# Fitting a nanobody to a helical patch on a Zn-ribbon protein

The surface this nanobody covers is mostly helical, with greasy side chains lying among polar ones. It belongs to a DUF2116 family Zn-ribbon domain-containing protein from a Bacteroidales bacterium. Every structure and binding outcome here is a computer prediction, with nothing measured at the bench.

The target sequence: MYKPINPEHQNSHCLECGEPIYGRADKKFCNSGCRNSFHAHLRSEGRQKKHITLNLLAANYGILENLLRIQKTSCPMDSLLDMGFRPEYVTHTAEKRGRHTEYRCFDIAYYISAAKIFNLHRV

The starting nanobody (VHH): DVQLQESGGGSVQAGGSLTLSCTASGLLLFLIGMGWYRQAPGKERELIATINYVGVTKYKDSVQGRFIITRDNTGDNTKSTVTLQMNRLKPEDTAVYYCNTRDAITGEETWGQGTRVTVSS

This is the structural model for those sequences.
């Protein structure tokens, strides 16, 4: 019985160390050590990507929370960006009547116009 | 109003390192961008590094890779400490270094008293 060659996984070199592989056509690693190291690197990269996004959300939240603490419910967008706000990072969006999108960073909600954020409040 | 206290500076031979520190005290420091300017004798004051509340930095090309700016904020937004680590110093880095703050909403600025850095060849 033939082992089918999977073109998506066919390669002649170890995915971790780059050395030639001998054996089955579907073999991707020299040994279990290289396989384990490769998957450890993938797990580490995944944790780093998640950590980066969570930090950006936390930074946004801190800025919004501080604005609420001083009772500002609106802020010019240029000023907000200067504080380090990243408007592309949100936890929720919701369509509201009147064609406005409500944005949310955890328990703080707001709206965006071209010049500012506004109606900043806790939900 | 923001109050600034600077420390560090002094004389060092070319290739050496120095650390400058600036502590801003006041209210609402999350609104405040911070940075360092320098002024060599007979020259205009120039911006060399900035850092905003969340830690995003910008550097003048001539110091990029040699200088590192960092910022530590208290949780109540009443103090921020900015540190400028200056590495591989050159004689052309000789200047008075000024800590600066800028309010993100009003544009109002506050300046430190200045800290002399001398780099001898």
């Amino acid at each position: 019985m033939y082992k089918p060659i999977n073109p998506e996984h066919q390669n002649s070199h170890c995915l971790e160390c780059g050395e030639p592989i001998y054996g089955r056509a579907d073999k991707k690693f020299c040994n279990s050590g290289c396989r384990n190291s490769f998957h450890a690197h993938l797990r580490s990269e995944g944790r780093q990507k998640k950590h980066i996004t969570l930090n950006l959300l936390a930074a946004n939240y801190g800025i919004l929370e501080n604005l609420l603490r001083i009772q500002k419910t609106s802020c010019p967008m240029d000023s907000l960006l200067d504080m380090g706000f990243r408007p592309e990072y949100v936890t929720h969006t919701a369509e509201k009547r009147g064609r406005h999108t409500e944005y949310r960073c955890f328990d703080i909600a707001y709206y965006i116009s071209a010049a500012k954020i506004f109606n900043l409040h806790r939900v | 109003d923001v109050q600034l206290q600077e420390s560090g500076g002094g004389s060092v031979q070319a290739g050496g390192s120095l650390t400058l520190s600036c502590t801003a005290s006041g209210l609402l420091l999350f609104l405040i961008g911070m940075g360092w300017y320098r002024q060599a004798p007979g020259k205009e004051r120039e911006l060399i590094a900035t850092i905003n509340y969340v830690g995003v930095t910008k550097y003048k090309d001539s110091v990029q890779g040699r200088f590192i700016i960092t910022r530590d904020n208290t949780g109540d937004n009443t103090k921020s400490t900015v540190t400028l680590q200056m590495n591989r110093l050159k004689p052309e880095d000789t200047a008075v270094y000024y800590c600066n703050t800028r309010d993100a909403i009003t544009g109002e600025e506050t300046w430190g008293q200045g800290t002399r850095v001398t780099v001898s060849s």

Residues are numbered sequentially along each chain, with no antibody numbering scheme. In the starting model, the binder's L28, F30 and L31 (CDR1), N52, Y53 and V54 (CDR2), and A104 and I105 (CDR3) meet the target, while framework N77 hydrogen-bonds to target N66. Each design is built on the best sequence so far, the parent sequence, and compared with it.

## 1. Does the binder bind the target better with I105->R?

No, predicted binding is far worse. The binder's I105 rests against target K72 and M83, and with arginine the model cannot place the binder reliably. A long, positive side chain next to a lysine may bring both crowding and repulsion. The parent sequence stays.

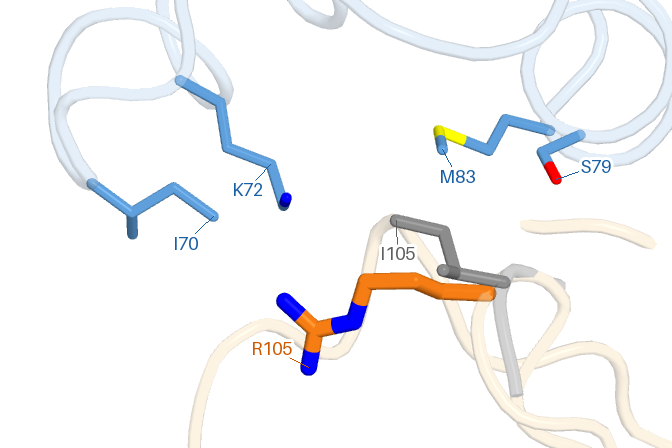
I105->R overlaid on the parent pose near target K72 and M83, with the old side chain gray, the new one orange and target residues blue. The close-ups each come from a single predicted structure, whose polar contacts are dashed; the discussion ignores those that don't recur across predictions.

## 2. Would the binder bind better or worse after F30->L?

Much worse, the model predicts. The binder's F30 lies across target N66, L67, I70 and M83, and the leucine version finds no convincing docked position. Leucine is hydrophobic too, but probably lacks the breadth to cover this patch. F30 is kept.

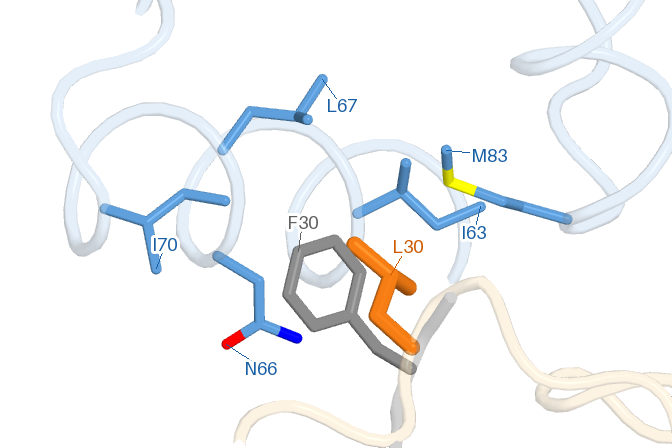
F30->L overlaid on the parent pose, with target N66, L67, I70 and M83.

## 3. What is the verdict on N52->D?

Strongly unfavorable: predicted binding falls steeply. The binder's N52 sits against target M83, and aspartate leaves the binding mode uncertain. The shape barely changes, so the likely trouble is trading a hydrogen-bond donor for a negative charge close to target D82. N52 stays.

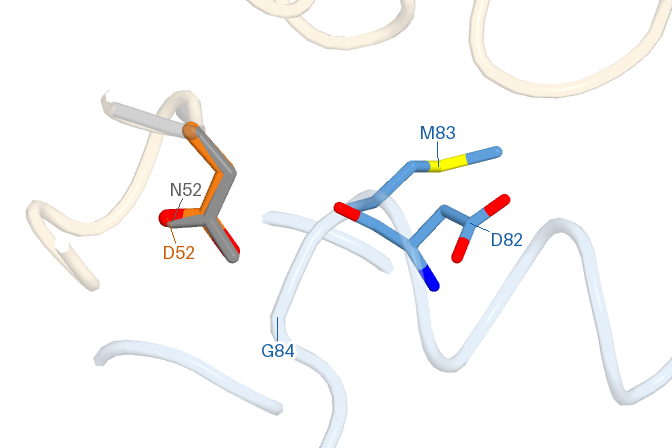
N52->D overlaid on the parent pose, with target D82, M83 and G84.

## 4. Can we make L28->M + V54->M without losing binding?

No, binding is expected to drop sharply. The binder's L28 touches target I70, and its V54 nestles against target A59, I63 and G84. With both methionines, no dependable complex emerges. The longer chain may fit poorly where compact valine sat, but either mutation could be responsible. Neither is kept.

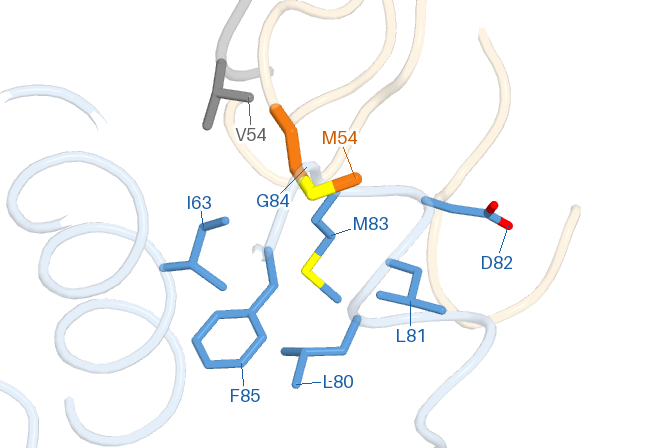
V54->M overlaid on the parent pose, with target I63, M83 and G84.

## 5. Is Y53->T good or bad news for binding?

Bad news: predicted binding suffers badly. The binder's Y53 hydrogen-bonds to target N66, and with threonine the model is unsure where the binder sits. Threonine offers a hydroxyl, but has neither the ring's reach nor its bulk. We keep Y53.

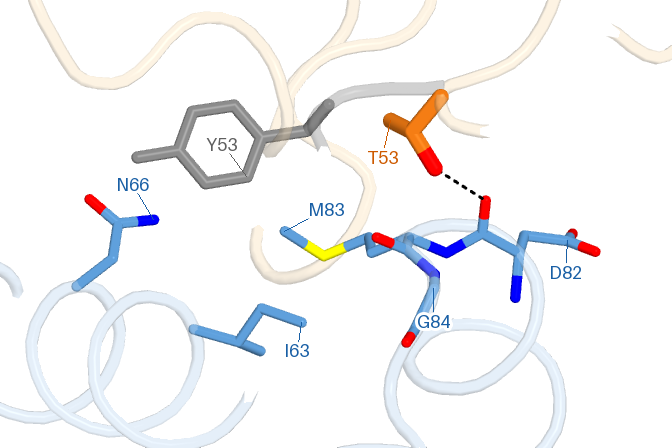
Y53->T with target I63, N66 and M83.

## 6. Does L28->E make for better binding?

Yes, predicted binding improves. The binder's L28 leans on target I70; glutamate keeps that contact and adds a salt bridge to target R69. This seems to suit the boundary of a greasy patch, where the side chain's carbons can meet isoleucine while its charged tip pairs with arginine. This design becomes the parent sequence.

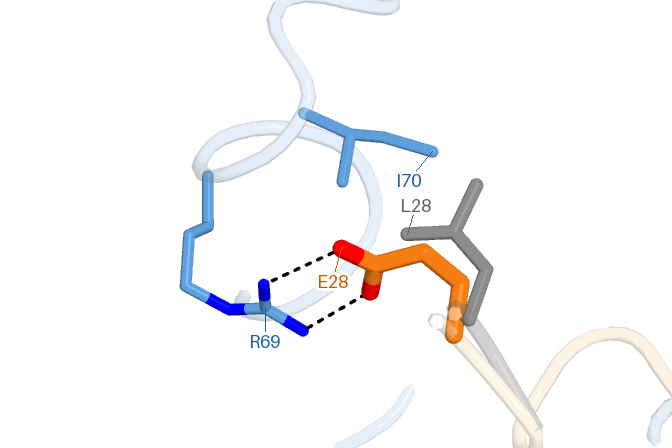
L28->E with target R69 and I70.

## 7. Would binding be better or worse after L31->A + Y53->L?

Far worse, by prediction. The binder's L31 presses against target M83, while Y53 now only grazes target N66 and M83. The double mutant has no trustworthy pose. Alanine strips away hydrophobic surface and leucine replaces an aromatic ring, and we cannot separate their effects. Both mutations are dropped.

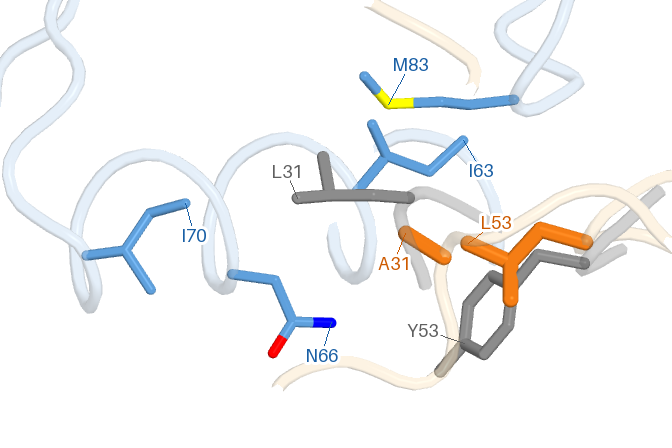
L31->A + Y53->L overlaid on the parent pose, with target N66, I70 and M83.

## 8. What verdict does L31->F earn?

Very unfavorable, with a large predicted loss. Where the binder's L31 meets only target M83, phenylalanine also spreads over N66, L67 and I70. Its neighbors rearrange: binder F30 leaves target L67 and I70 for I63, binder E28 loses I70, and binder N52 gains a hydrogen bond to M83's backbone.

The new ring appears to compete for the surface F30 already covers, so a residue can gain contacts while the design gets worse. L31 stays.

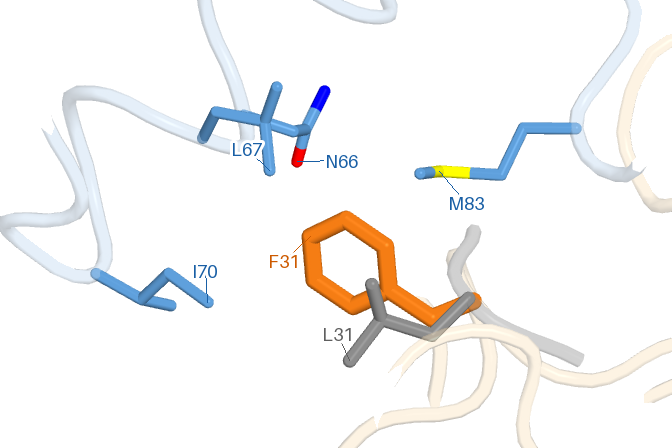
L31->F with target N66, L67, I70 and M83.

## 9. Can we order F30->Y without worrying about binding?

No, the model expects much weaker binding. The binder's F30 covers target N66, L67, I70 and M83, yet adding just a hydroxyl leaves no credible docking. That polar tip may be hard to accommodate against a mostly oily surface. The parent sequence is unchanged.

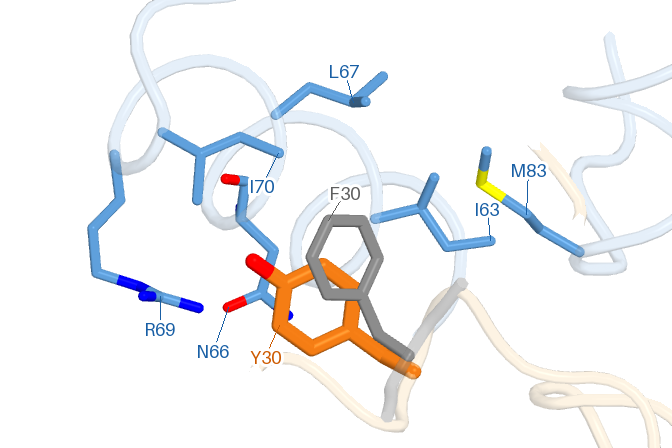
F30->Y overlaid on the parent pose, with target N66, L67, I70 and M83.

## 10. What news does F30->D bring for binding?

Bad news, as computed binding plunges. Aspartate removes the binder's ring from target L67, I70 and M83, and the complex becomes uncertain. A short, charged group would cover little of this patch and be costly to pull out of water. F30 remains.

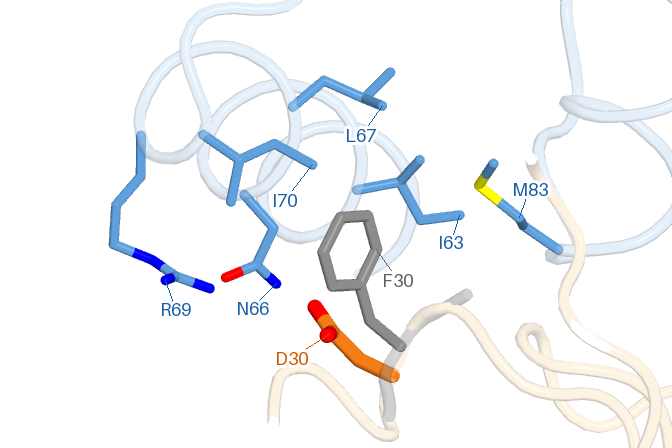
F30->D overlaid on the parent pose, with target L67, I70 and M83.

## 11. Is binding better with F30->L now that E28 is present?

No, it is again predicted to be far worse. The binder's F30 has the same target partners as before, and leucine again yields no reliable placement. The nearby salt bridge apparently cannot make up for the missing ring, so the mutation is discarded.

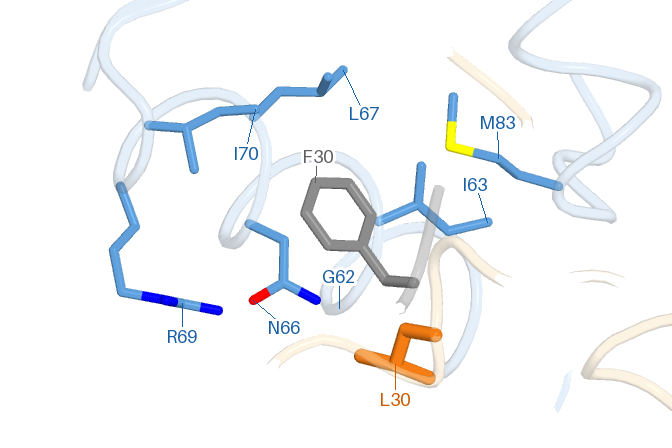
F30->L with target N66, L67, I70 and M83.

## 12. Would F30->Y + N52->S leave binding better or worse?

Much worse in the model. Besides altering the ring that covers target L67 and I70, this shortens binder N52, which touches target M83 and in this parent sequence hydrogen-bonds to D82's backbone. No clear binding mode results. F30->Y alone already causes a large loss, so we learn little about serine. Neither mutation carries forward.

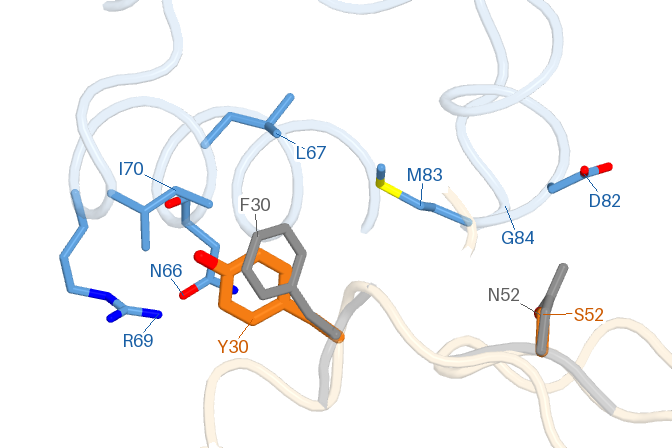
F30->Y + N52->S overlaid on the parent pose, with target L67, I70, D82 and M83.

## 13. How should we judge A104->P?

Highly unfavorable; predicted binding goes far down. The binder's A104 sits against target S79 and M83 and hydrogen-bonds to S79 through its backbone. With proline, the model cannot settle on a pose. Proline has no backbone NH and restricts the loop's shape, either of which could disrupt that bond. A104 stays.

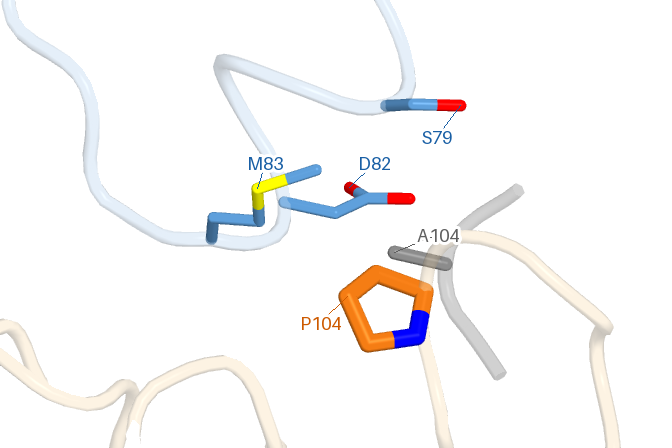
A104->P with target S79, D82 and M83.

## 14. Can we make Y53->S and keep binding?

No, a steep drop is predicted. The binder's Y53 only brushes target N66 and M83, yet serine leaves the docking in doubt. Such light contacts do not explain the size of the loss; perhaps the ring also supports the binder's own loops. Y53 is retained.

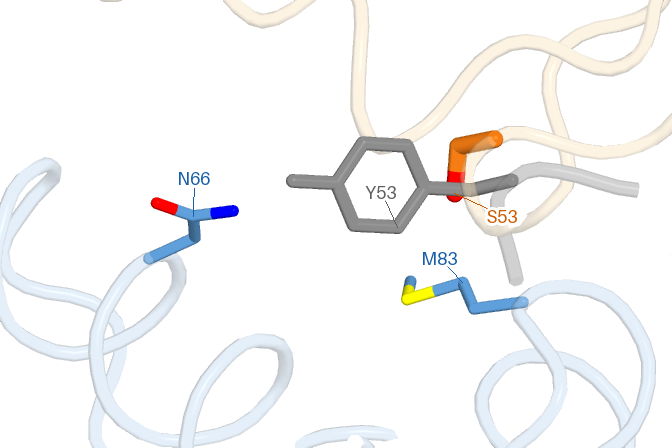
Y53->S with target N66 and M83.

## 15. Is G33->V good or bad news?

Good news: predicted binding rises. The binder's G33, in CDR1, has no lasting contact with the target, whereas valine reaches target D82. The binder's R102, in CDR3, also gains a salt bridge to D82. Valine plausibly fills a gap and helps that charge pair line up. This is the new parent sequence.

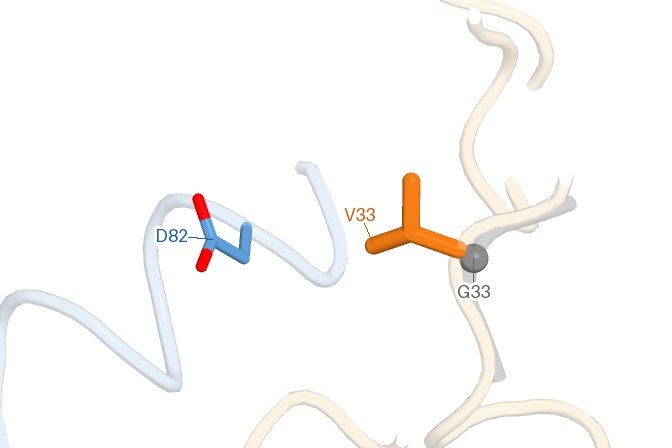
G33->V with target D82.

## 16. Does the binder bind better with Y53->F + T57->A?

No, predicted binding is about the same. The binder's Y53 grazes target M83 here, and phenylalanine lightly touches I63, N66 and M83. Binder position 57, in CDR2, makes no steady contact either way, and binder N52 loses its hydrogen bond to target D82's backbone.

Set beside the threonine and serine results, this suggests the ring at 53 matters more than the hydroxyl. With no clear gain, the parent sequence stays.

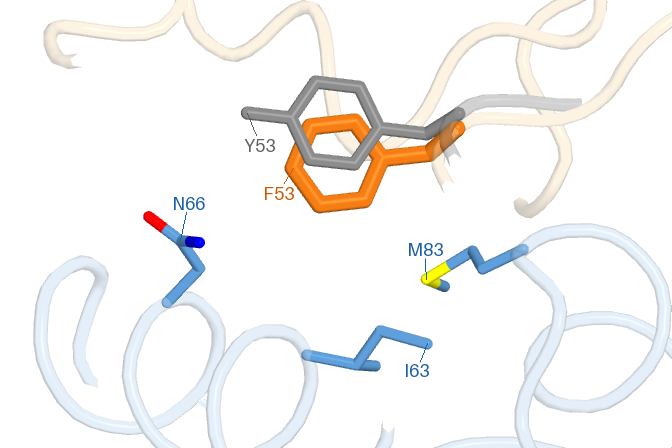
Y53->F with target I63, N66 and M83.

## 17. Would the binder bind better or worse after V56->T + I105->T?

Better, the model predicts. Binder position 56, in CDR2, has no steady target contact before or after. The binder's I105 rests on target K72, C75 and M83, while threonine only skims S79 and M83. Elsewhere, binder Y53 regains its hydrogen bond to target N66.

A smaller residue at 105 might let the binder settle differently, but the contacts give no clear explanation and neither mutation is tested alone. Both are kept.

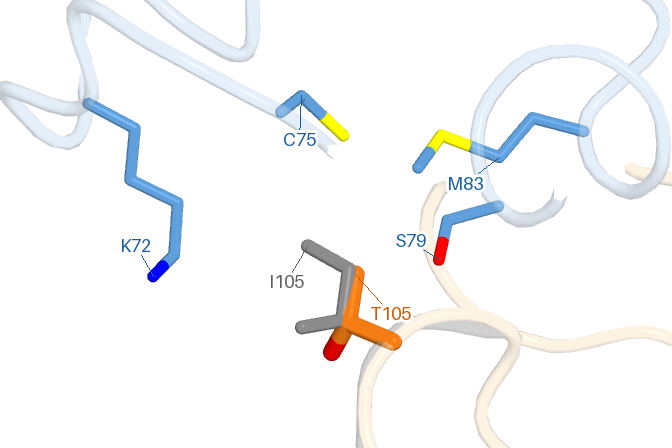
I105->T with target K72, C75, S79 and M83.

## What this target wants from a binder

The best design carries L28->E + G33->V + V56->T + I105->T. It is predicted to bind far better than the start, with a confidently modelled interface.

Its sequence: DVQLQESGGGSVQAGGSLTLSCTASGLELFLIVMGWYRQAPGKERELIATINYVGTTKYKDSVQGRFIITRDNTGDNTKSTVTLQMNRLKPEDTAVYYCNTRDATTGEETWGQGTRVTVSS

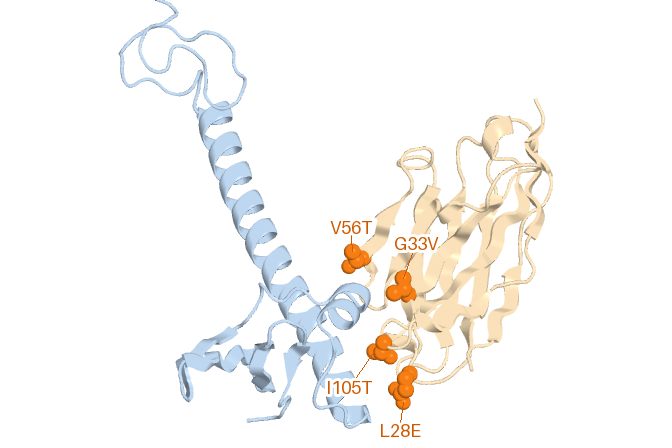
The final complex, with the target pale blue, the binder pale orange and side chains that differ from the start as orange spheres.

The predictions favor preserving the hydrophobic center. Binder position 30 wants phenylalanine over target N66, L67, I70 and M83, with leucine at 31 touching M83 without crowding it. Binder V54 sits against target A59, I63 and G84, though it is never changed alone. Position 53 appears to need an aromatic ring, and tyrosine there can join binder N77 in hydrogen-bonding to target N66.

Around that center, the predictions favor matched charges and close fit: binder E28 pairs with target R69, while binder V33 and R102 engage target D82. They also favor neutral asparagine at 52 and alanine at 104, whose backbone bonds to target S79. Threonines at 56 and 105 help as a pair.

The changes they argue against are leucine, tyrosine or aspartate at 30, phenylalanine at 31, aspartate at 52, small polar residues at 53, proline at 104 and arginine at 105.